# A nanobody interface with a Chromatiaceae nucleotidyl transferase domain protein

Target sequence: MSATLSIDPQQRELLLTLLRQWLPGTAVWAYGSRVNGTARPNSDLDLVAFAPPTRRQLLPAAREALDESNLPFLVDLHGWDELPARFHDNIRSNYVVLQAVGPPELQRQ

Starting nanobody (VHH): QVQLQESGGGLVQAGGSLRLSCAASGNRLGGRIRGWYRQAPGKEREFVAAIASYGLTDYADSVKGRFTISRDNAKNTVYLQMNSLKPEDTAVYYCASVSGTYWGQGTQVTVSS

Co-folded model of the target and the binder:
Amino acid sequence: MSATLSIDPQQRELLLTLLRQWLPGTAVWAYGSRVNGTARPNSDLDLVAFAPPTRRQLLPAAREALDESNLPFLVDLHGWDELPARFHDNIRSNYVVLQAVGPPELQRQ
Amino acid sequence: QVQLQESGGGLVQAGGSLRLSCAASGNRLGGRIRGWYRQAPGKEREFVAAIASYGLTDYADSVKGRFTISRDNAKNTVYLQMNSLKPEDTAVYYCASVSGTYWGQGTQVTVSS
């Protein structure tokens, strides 16, 4: 573990429950201000999902579920392939794993 | 419910500058990563720049050092400062979320030699 995620334990449990439900089998990492030590209580939570083409259609529903949750901040969820290239390098240098996945092909990007 | 509105395009001579603005409205767009894309006649739309709410930026190699993306969170607005403009920068410039879900209508930038 290379970084600490700045959210309350109860918020973390809710988040993990929603990710298991709406993004099953999909790796999800947190990055941004809540990982780099600059977060405020109302800062967004930045998430990236490693959704292969067969699960990419899950992203809109997952975004809606996170938006409708009791989390007190906006969750900004993107697919890995949606992000610009420099974001990939930045995220790889400083992230927290929220949900692990098995498929090795997601890791070749 | 979410709308992106570009402004600031126009005609400028090579070497000149323009500043594009992208105002966002809607209650769910505040933290989402926003970017600029452009499309010249007969070419595919290409990435220009993006900015995250926490400040990380990325640029296409063709514009690095000449273009600067910035944001004003109070106005929910993203800017693209375009300096040292070249004729090959001529295109319709679009503001968008990088997820591809929300797009503006585009603003024409024409750089004459």

The target is a polymerase nucleotidyl transferase domain-containing protein from Chromatiaceae, and the sequence may represent a single domain. All structures and binding outcomes here come from computation, not experiment. Residues are numbered sequentially along each chain, without an antibody numbering scheme.

The site mixes aromatic and charged surfaces. The nanobody's CDR2 lies across target Y31, G32 and D46 and the stretch from P84 to N90, which includes the ring of F87. CDR1 meets the target's acidic D67, E68 and D76, and both CDR1 and CDR3 reach target H78. Each trial mutates the running best, which at first is the starting nanobody.

## Contacts of the three CDRs

Trial 1 combines R28→Y in CDR1 with V98→E in CDR3. R28 rests against target D67 and forms a salt bridge with target E68, while V98 sits on target H78. The variant ranks far worse and cannot be placed reliably on the target. Losing a positive charge and adding a negative one may suit this largely acidic surface poorly, but the two effects are not separated.

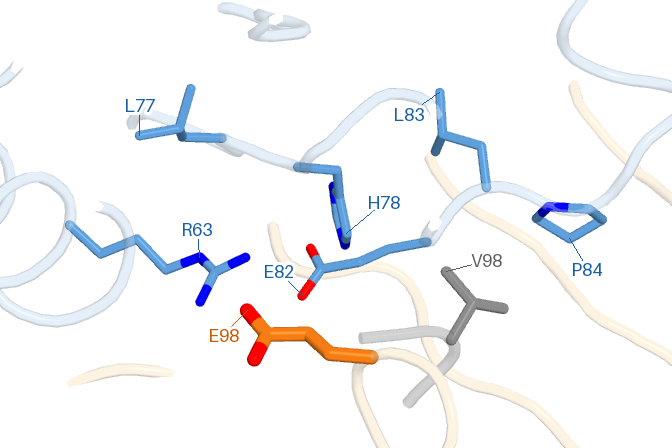
Binder V98→E near target R63, H78 and E82, with the old side chain gray, the new one orange and target residues blue. Throughout, dashed lines are the polar contacts of just the one model drawn; the text follows the consensus of the predictions, so the two can differ.

Trial 2 makes Y54→N and L56→I in CDR2, where Y54 covers target Y31, G32 and D46, and L56 meets target F87 and N90. Predicted affinity is much lower, and no dependable binding geometry emerges. Asparagine lacks the broad face of a ring and isoleucine branches closer to the backbone than leucine, so either could spoil the fit.

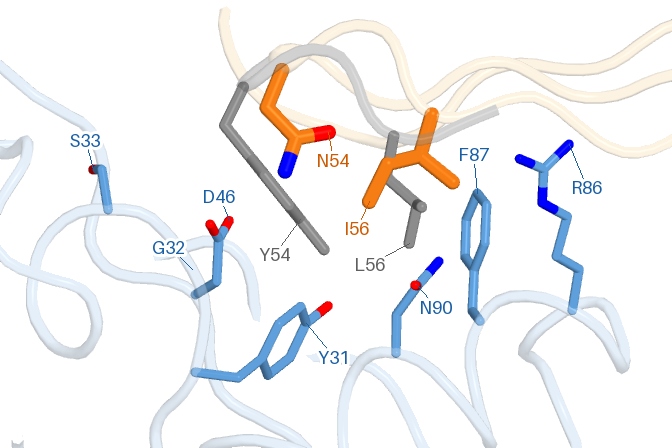
Binder Y54→N and L56→I with target Y31, G32, D46, F87 and N90.

Trial 3 pairs G31→M in CDR1 with S99→T in CDR3. G31 only grazes target D44, L74 and D76, as S99 does target R63, H78 and E82. Computed binding goes down sharply. M31 now presses against target D44 and L74, and T99 against target R63 and E82. Binder R28 gains a hydrogen bond to the target's D67 backbone, while framework F47 leaves target P84. These mostly added contacts do not explain the loss; CDR1 may need glycine's small size or backbone freedom.

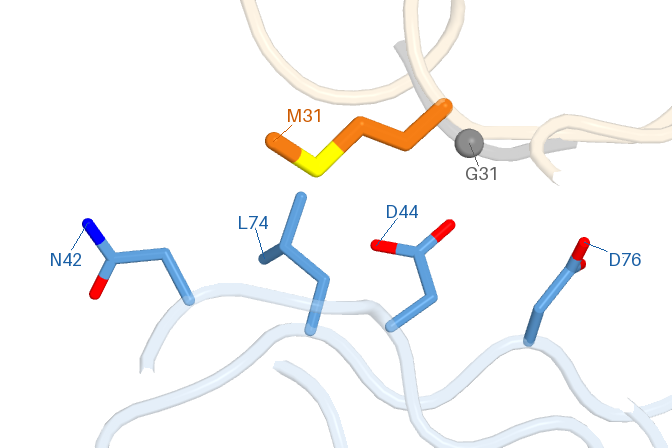
Binder G31→M beside target N42, D44, L74 and D76.

## CDR2 beside target Y31 and G32

Trial 4 is Y54→F alone, which removes the hydroxyl from the ring lying on target Y31, G32 and D46. The modelled interface improves, and this becomes the running best. F54 keeps the same partners, which suggests that the ring does the useful work and that the hydroxyl is costly to bury here.

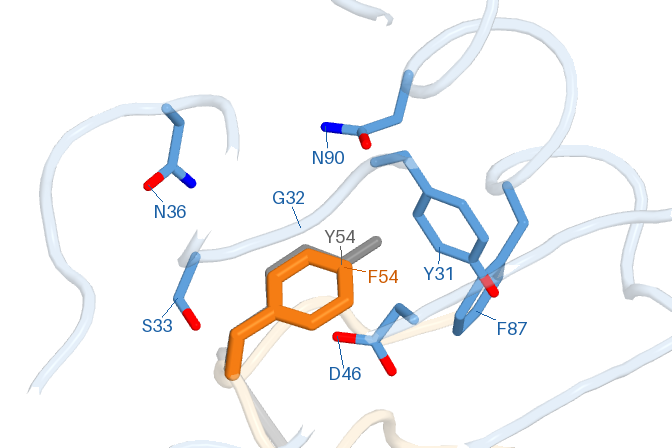
Binder Y54→F among target Y31, G32, D46 and N90.

Trial 5 brings together R28→N, I51→F, F54→Y and L56→D. R28 touches target D67. In CDR2, I51 brushes target F87, F54 covers target Y31, G32 and D46, and L56 meets target F87 and N90. The set is expected to reduce affinity greatly, and it yields no trustworthy complex. It reverses trial 4 and puts a charge where leucine meets an aromatic ring, both plausible costs, though neither is isolated here.

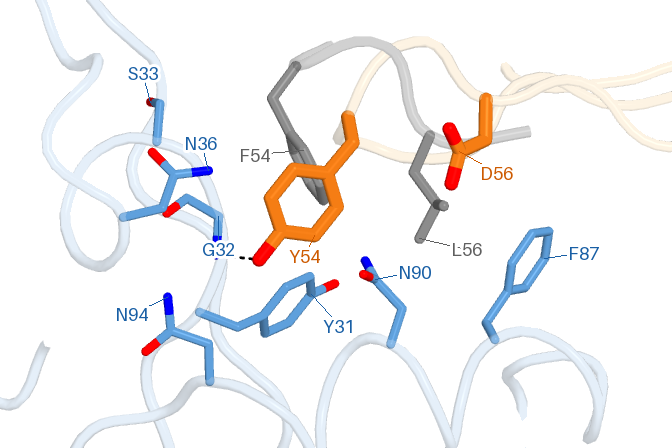
Binder F54→Y and L56→D near target Y31, G32, F87 and N90.

## CDR1 and CDR3 around target H78

Trial 6 makes I33→A in CDR1 and V98→L in CDR3. I33 contacts target H78 and F87 and hydrogen bonds through its backbone to target D76; V98 also touches target H78. The pair ranks better and is carried forward. A33 keeps the backbone bond, and L98 takes over contact with target H78 and F87. Binder R32 gains hydrogen bonds to target D44 and the V75 backbone, and binder S53 gains one to target D46. Shifting bulk between the loops may let the nanobody seat more closely, although neither mutation is tested alone.

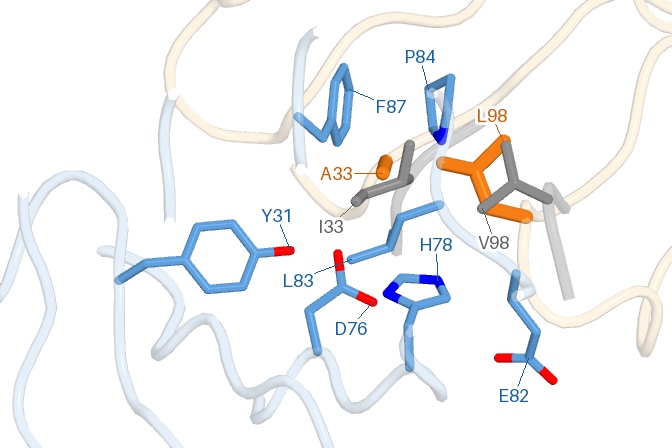
Binder I33→A and V98→L around target D76, H78 and F87.

## Along the target helix bearing R63 and D67

Trial 7 tests R28→K. In the running best, this arginine lies against target D67 and forms a salt bridge with target E64. Predicted affinity is about the same, so the mutation is not kept. K28 contacts target D67 and L74 and hydrogen bonds to the D67 backbone, apparently an even exchange for the salt bridge.

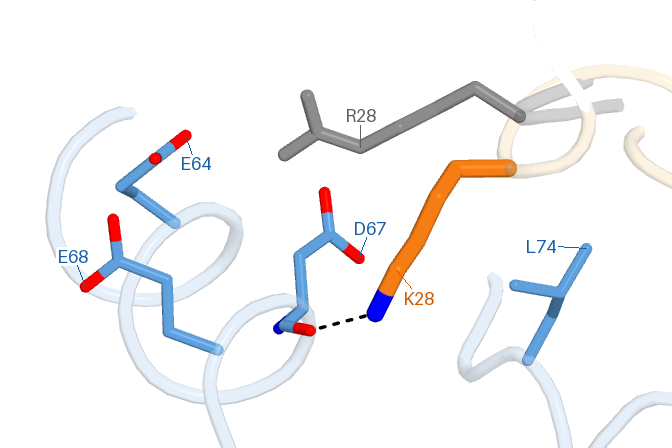
Binder R28→K with target E64, D67, E68 and L74.

Trial 8 combines R28→K and R34→K in CDR1 with S99→T and T101→D in CDR3. R28 engages target E64 and D67, R34 has no consistent partner, S99 rests on target R63, and T101 just reaches that same arginine. Computed binding goes up, and all four mutations enter the running best.

D101 forms a salt bridge with target R63, which T99 also touches. K28 makes only glancing contact and K34 no steady contact, while binder R32 loses its bond to target D44 and binder F47 its contact with target P84. The new charge pair is the likeliest source of the gain, since R28→K alone is neutral, but the other mutations may contribute.

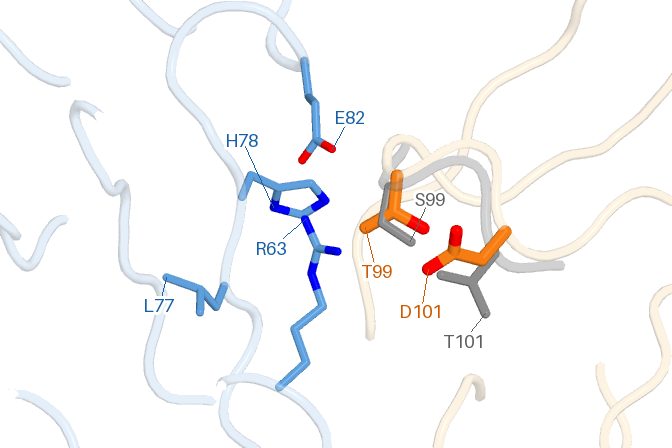
Binder S99→T and T101→D near target R63, H78 and E82.

Trial 9 makes D101→W, replacing the aspartate paired with target R63. The design ranks worse, and D101 stays. W101 lies against target P60 and the salt bridge is gone, which suggests that a complementary charge is worth more here than a large nonpolar surface.

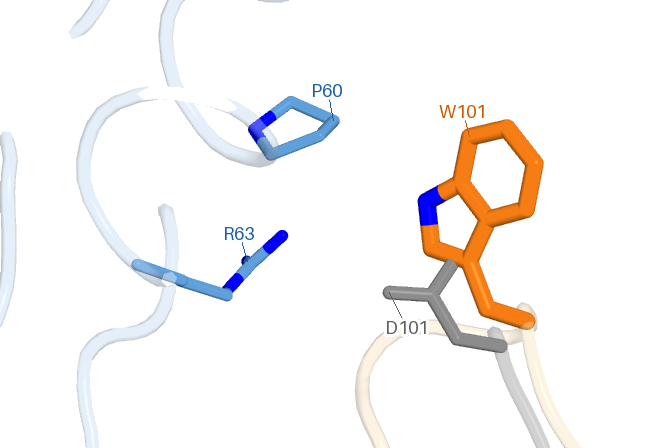
Binder D101→W beside target P60 and R63.

## CDR2 against target P84 to R86

Trial 10 lengthens a CDR2 side chain with D58→E. D58 fits against target P84 and R86 and hydrogen bonds to the backbone of target A85 and R86. The modelled interface deteriorates severely. E58 still touches target P84 and R86 but loses the hydrogen bonds. Backbone NH groups at the start of a helix are good partners for a precisely placed carboxylate, and the extra methylene probably carries it out of position.

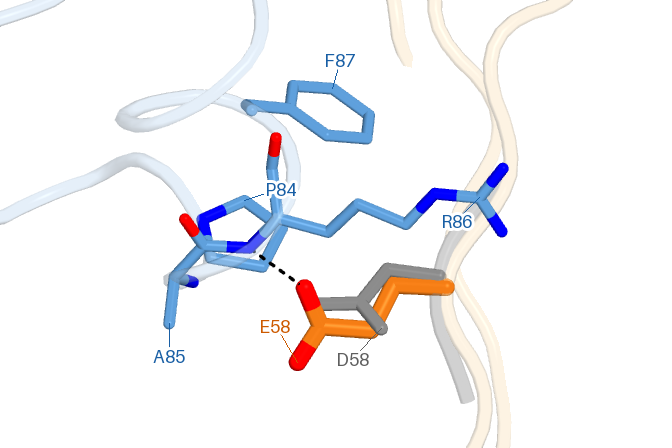
Binder D58→E at target P84, A85, R86 and F87.

## The edge near target L74 and the neighbouring loops

Trial 11 introduces N27→E at a CDR1 position that only skims target L74. Computed binding is essentially unchanged, and N27 is retained. E27 is just as peripheral, while binder K28 settles onto target L74 and binder F54 loses a contact with target N90. Position 27 seems too far out for this charge to matter much.

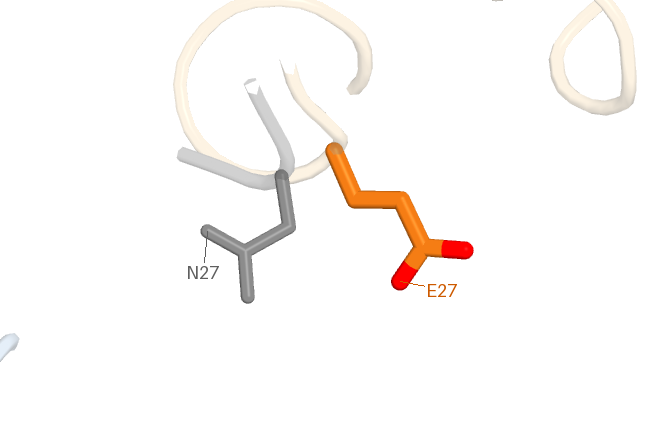
Binder N27→E, with no target residue close enough to be drawn.

Trial 12 makes N27→S, A33→L, L98→G and T99→G. N27 skims target L74, the A33 backbone bonds to target D76, and T99 rests on target R63. L98, in this running best, only lightly touches target H78, E82, L83, P84 and F87. Predicted affinity is far lower. S27 stays peripheral, L33 reaches target H78 and F87, the G98 backbone bonds to target R63, and G99 keeps little contact. Binder F47 regains target P84, but binder S53 and F54 lose contact with target D44 and N90, respectively. Renewed bulk at 33 may shift the nanobody, and adjacent glycines may leave CDR3 too flexible.

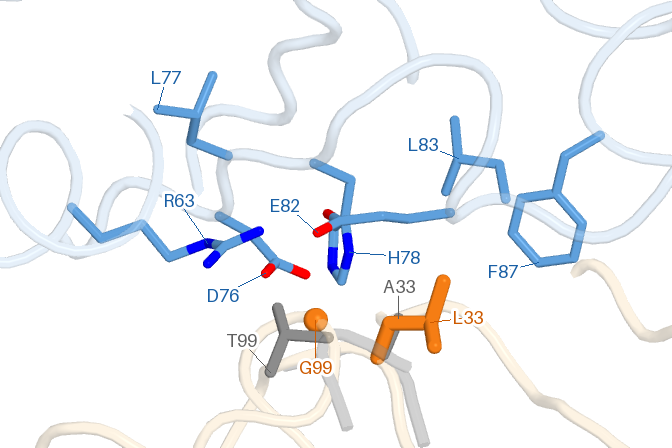
Binder A33→L and T99→G with target R63, D76, H78 and F87.

Trial 13 joins K28→N and G31→K in CDR1 to L56→I and T57→Y in CDR2. K28 brushes target D67 and L74, and G31 target D44. L56 lies against target R86, F87 and N90, and the T57 backbone bonds to target R86. This variant ranks much worse. N28 contacts target L74 and K31 makes only faint contacts. I56 retains just target F87, Y57 loses the backbone bond, and binder S53 and F54 again slip from target D44 and N90. A loosened CDR2 is a likely cause, and replacing G31 may add to it.

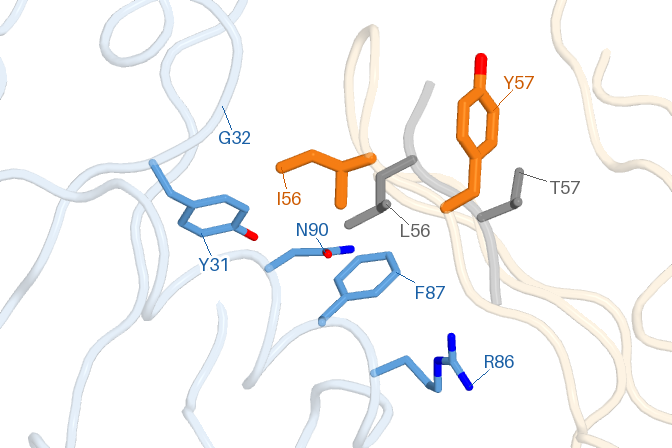
Binder L56→I and T57→Y near target R86, F87 and N90.

Trial 14 applies K28→R to the lysine that brushes target D67 and L74. The ranking hardly moves, so K28 remains. R28 contacts target D67 and forms salt bridges with target E64 and E68, while binder F54 loses target N90. Together with trial 7, this suggests that charge pairs at this edge add little, perhaps because water competes for them.

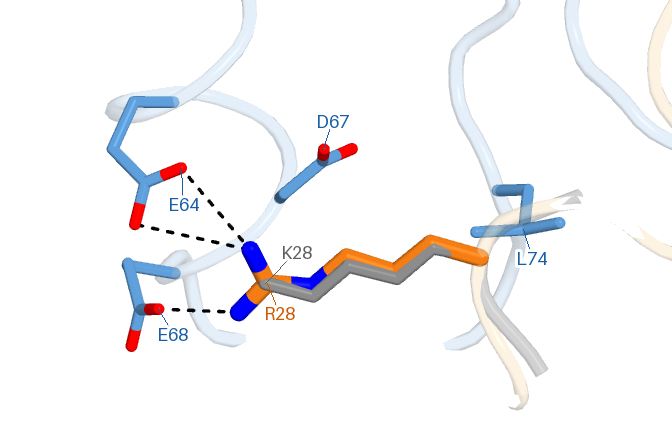
Binder K28→R beside target E64, D67, E68 and L74.

## CDR2 between target Y31 and N90

Trial 15 combines A33→S with F54→P. The A33 backbone bonds to target D76, and F54 spans target Y31, G32, D46 and N90. Computed binding falls steeply. Binder S33 adds a side-chain hydrogen bond to target D76, but P54 has no lasting contact. Binder L56 shifts from target R86 to Y31, binder T57 loses its bond to target R86, and binder S53 leaves target D44, although binder L98 gains target P84. Proline probably both vacates the ring's site and distorts CDR2, though the serine's share is unknown.

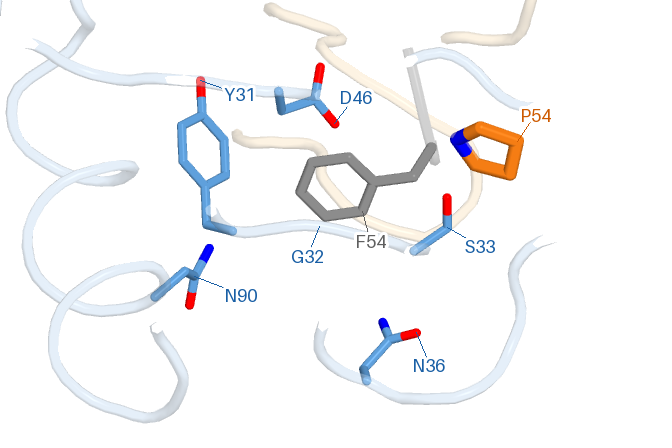
Binder F54→P with target Y31, G32, D46 and N90.

Trial 16 makes A50→V, F54→Q, T57→E and T99→D. A50 grazes target P84 and F87, F54 spans target Y31, G32, D46 and N90, the T57 backbone bonds to target R86, and T99 touches target R63. The combination is expected to reduce affinity substantially, and its placement on the target is uncertain. Loss of the aromatic ring is a reasonable suspect, but there are no reliable contacts to confirm it.

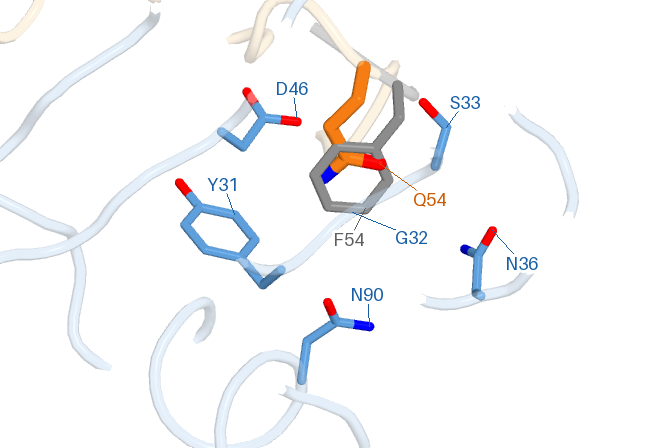
Binder F54→Q near target Y31, G32, D46 and N90.

Trial 17 introduces R32→Y, A52→S, F54→S and D58→G. Binder R32 forms a salt bridge with target D67, bonds to the target's V75 backbone and lies against target D76. A52 sits on target F87, F54 covers the patch around target Y31, and D58 holds the backbone of target A85 and R86. The design ranks far worse, with no credible bound arrangement. Several anchoring side chains disappear together, which probably accounts for the result without singling out any one.

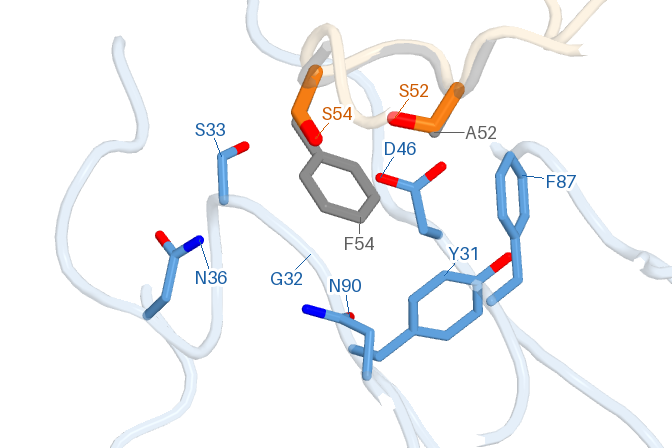
Binder F54→S and A52→S, laid onto the earlier design's pose, with target Y31, G32, D46 and F87.

## The whole interface

The best design overall is the one from trial 8, carrying R28→K, I33→A, R34→K, Y54→F, V98→L, S99→T and T101→D. It ranks far better than the starting nanobody, and its interface is predicted with confidence.

Final sequence: QVQLQESGGGLVQAGGSLRLSCAASGNKLGGRAKGWYRQAPGKEREFVAAIASFGLTDYADSVKGRFTISRDNAKNTVYLQMNSLKPEDTAVYYCASLTGDYWGQGTQVTVSS

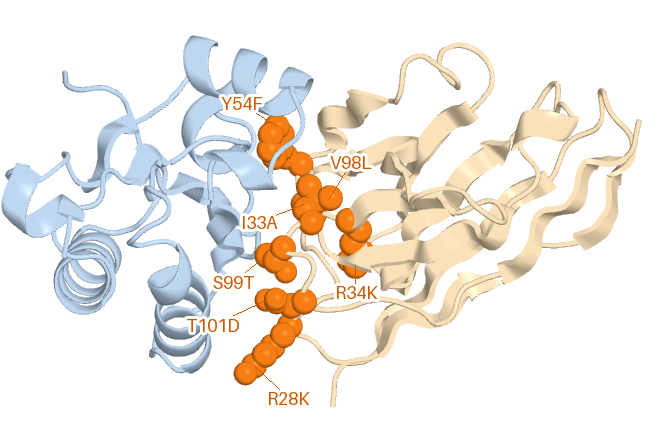
The final complex, with the target pale blue, the binder pale orange and side chains that differ from the start shown as orange spheres.

The predictions favor a binder anchored through CDR2. Position 54 suits an aromatic ring against target Y31, G32, D46 and N90, with phenylalanine preferred to tyrosine. Position 58 suits aspartate, which bonds to the backbone of target A85 and R86 where glutamate does not. Around these, the best model has a small A52 and a nonpolar L56 on target F87, S53 bonded to target D46, and the T57 backbone bonded to target R86, though none of these is tested alone.

In the other loops, the predictions favor an acidic residue at 101 facing target R63, and a small residue at 33 paired with leucine at 98. The best model also keeps arginine at 32 against target D67, V75 and D76. Binder positions 27 and 28 appear more tolerant, accepting asparagine or glutamate and arginine or lysine, respectively.

The clearest changes to avoid are lengthening binder D58 and trading D101 for a bulky aromatic. On the weaker evidence of combined mutations, the predictions also disfavor removing the ring at 54, replacing binder L56 or G31, and reducing positions 98 and 99 to glycine.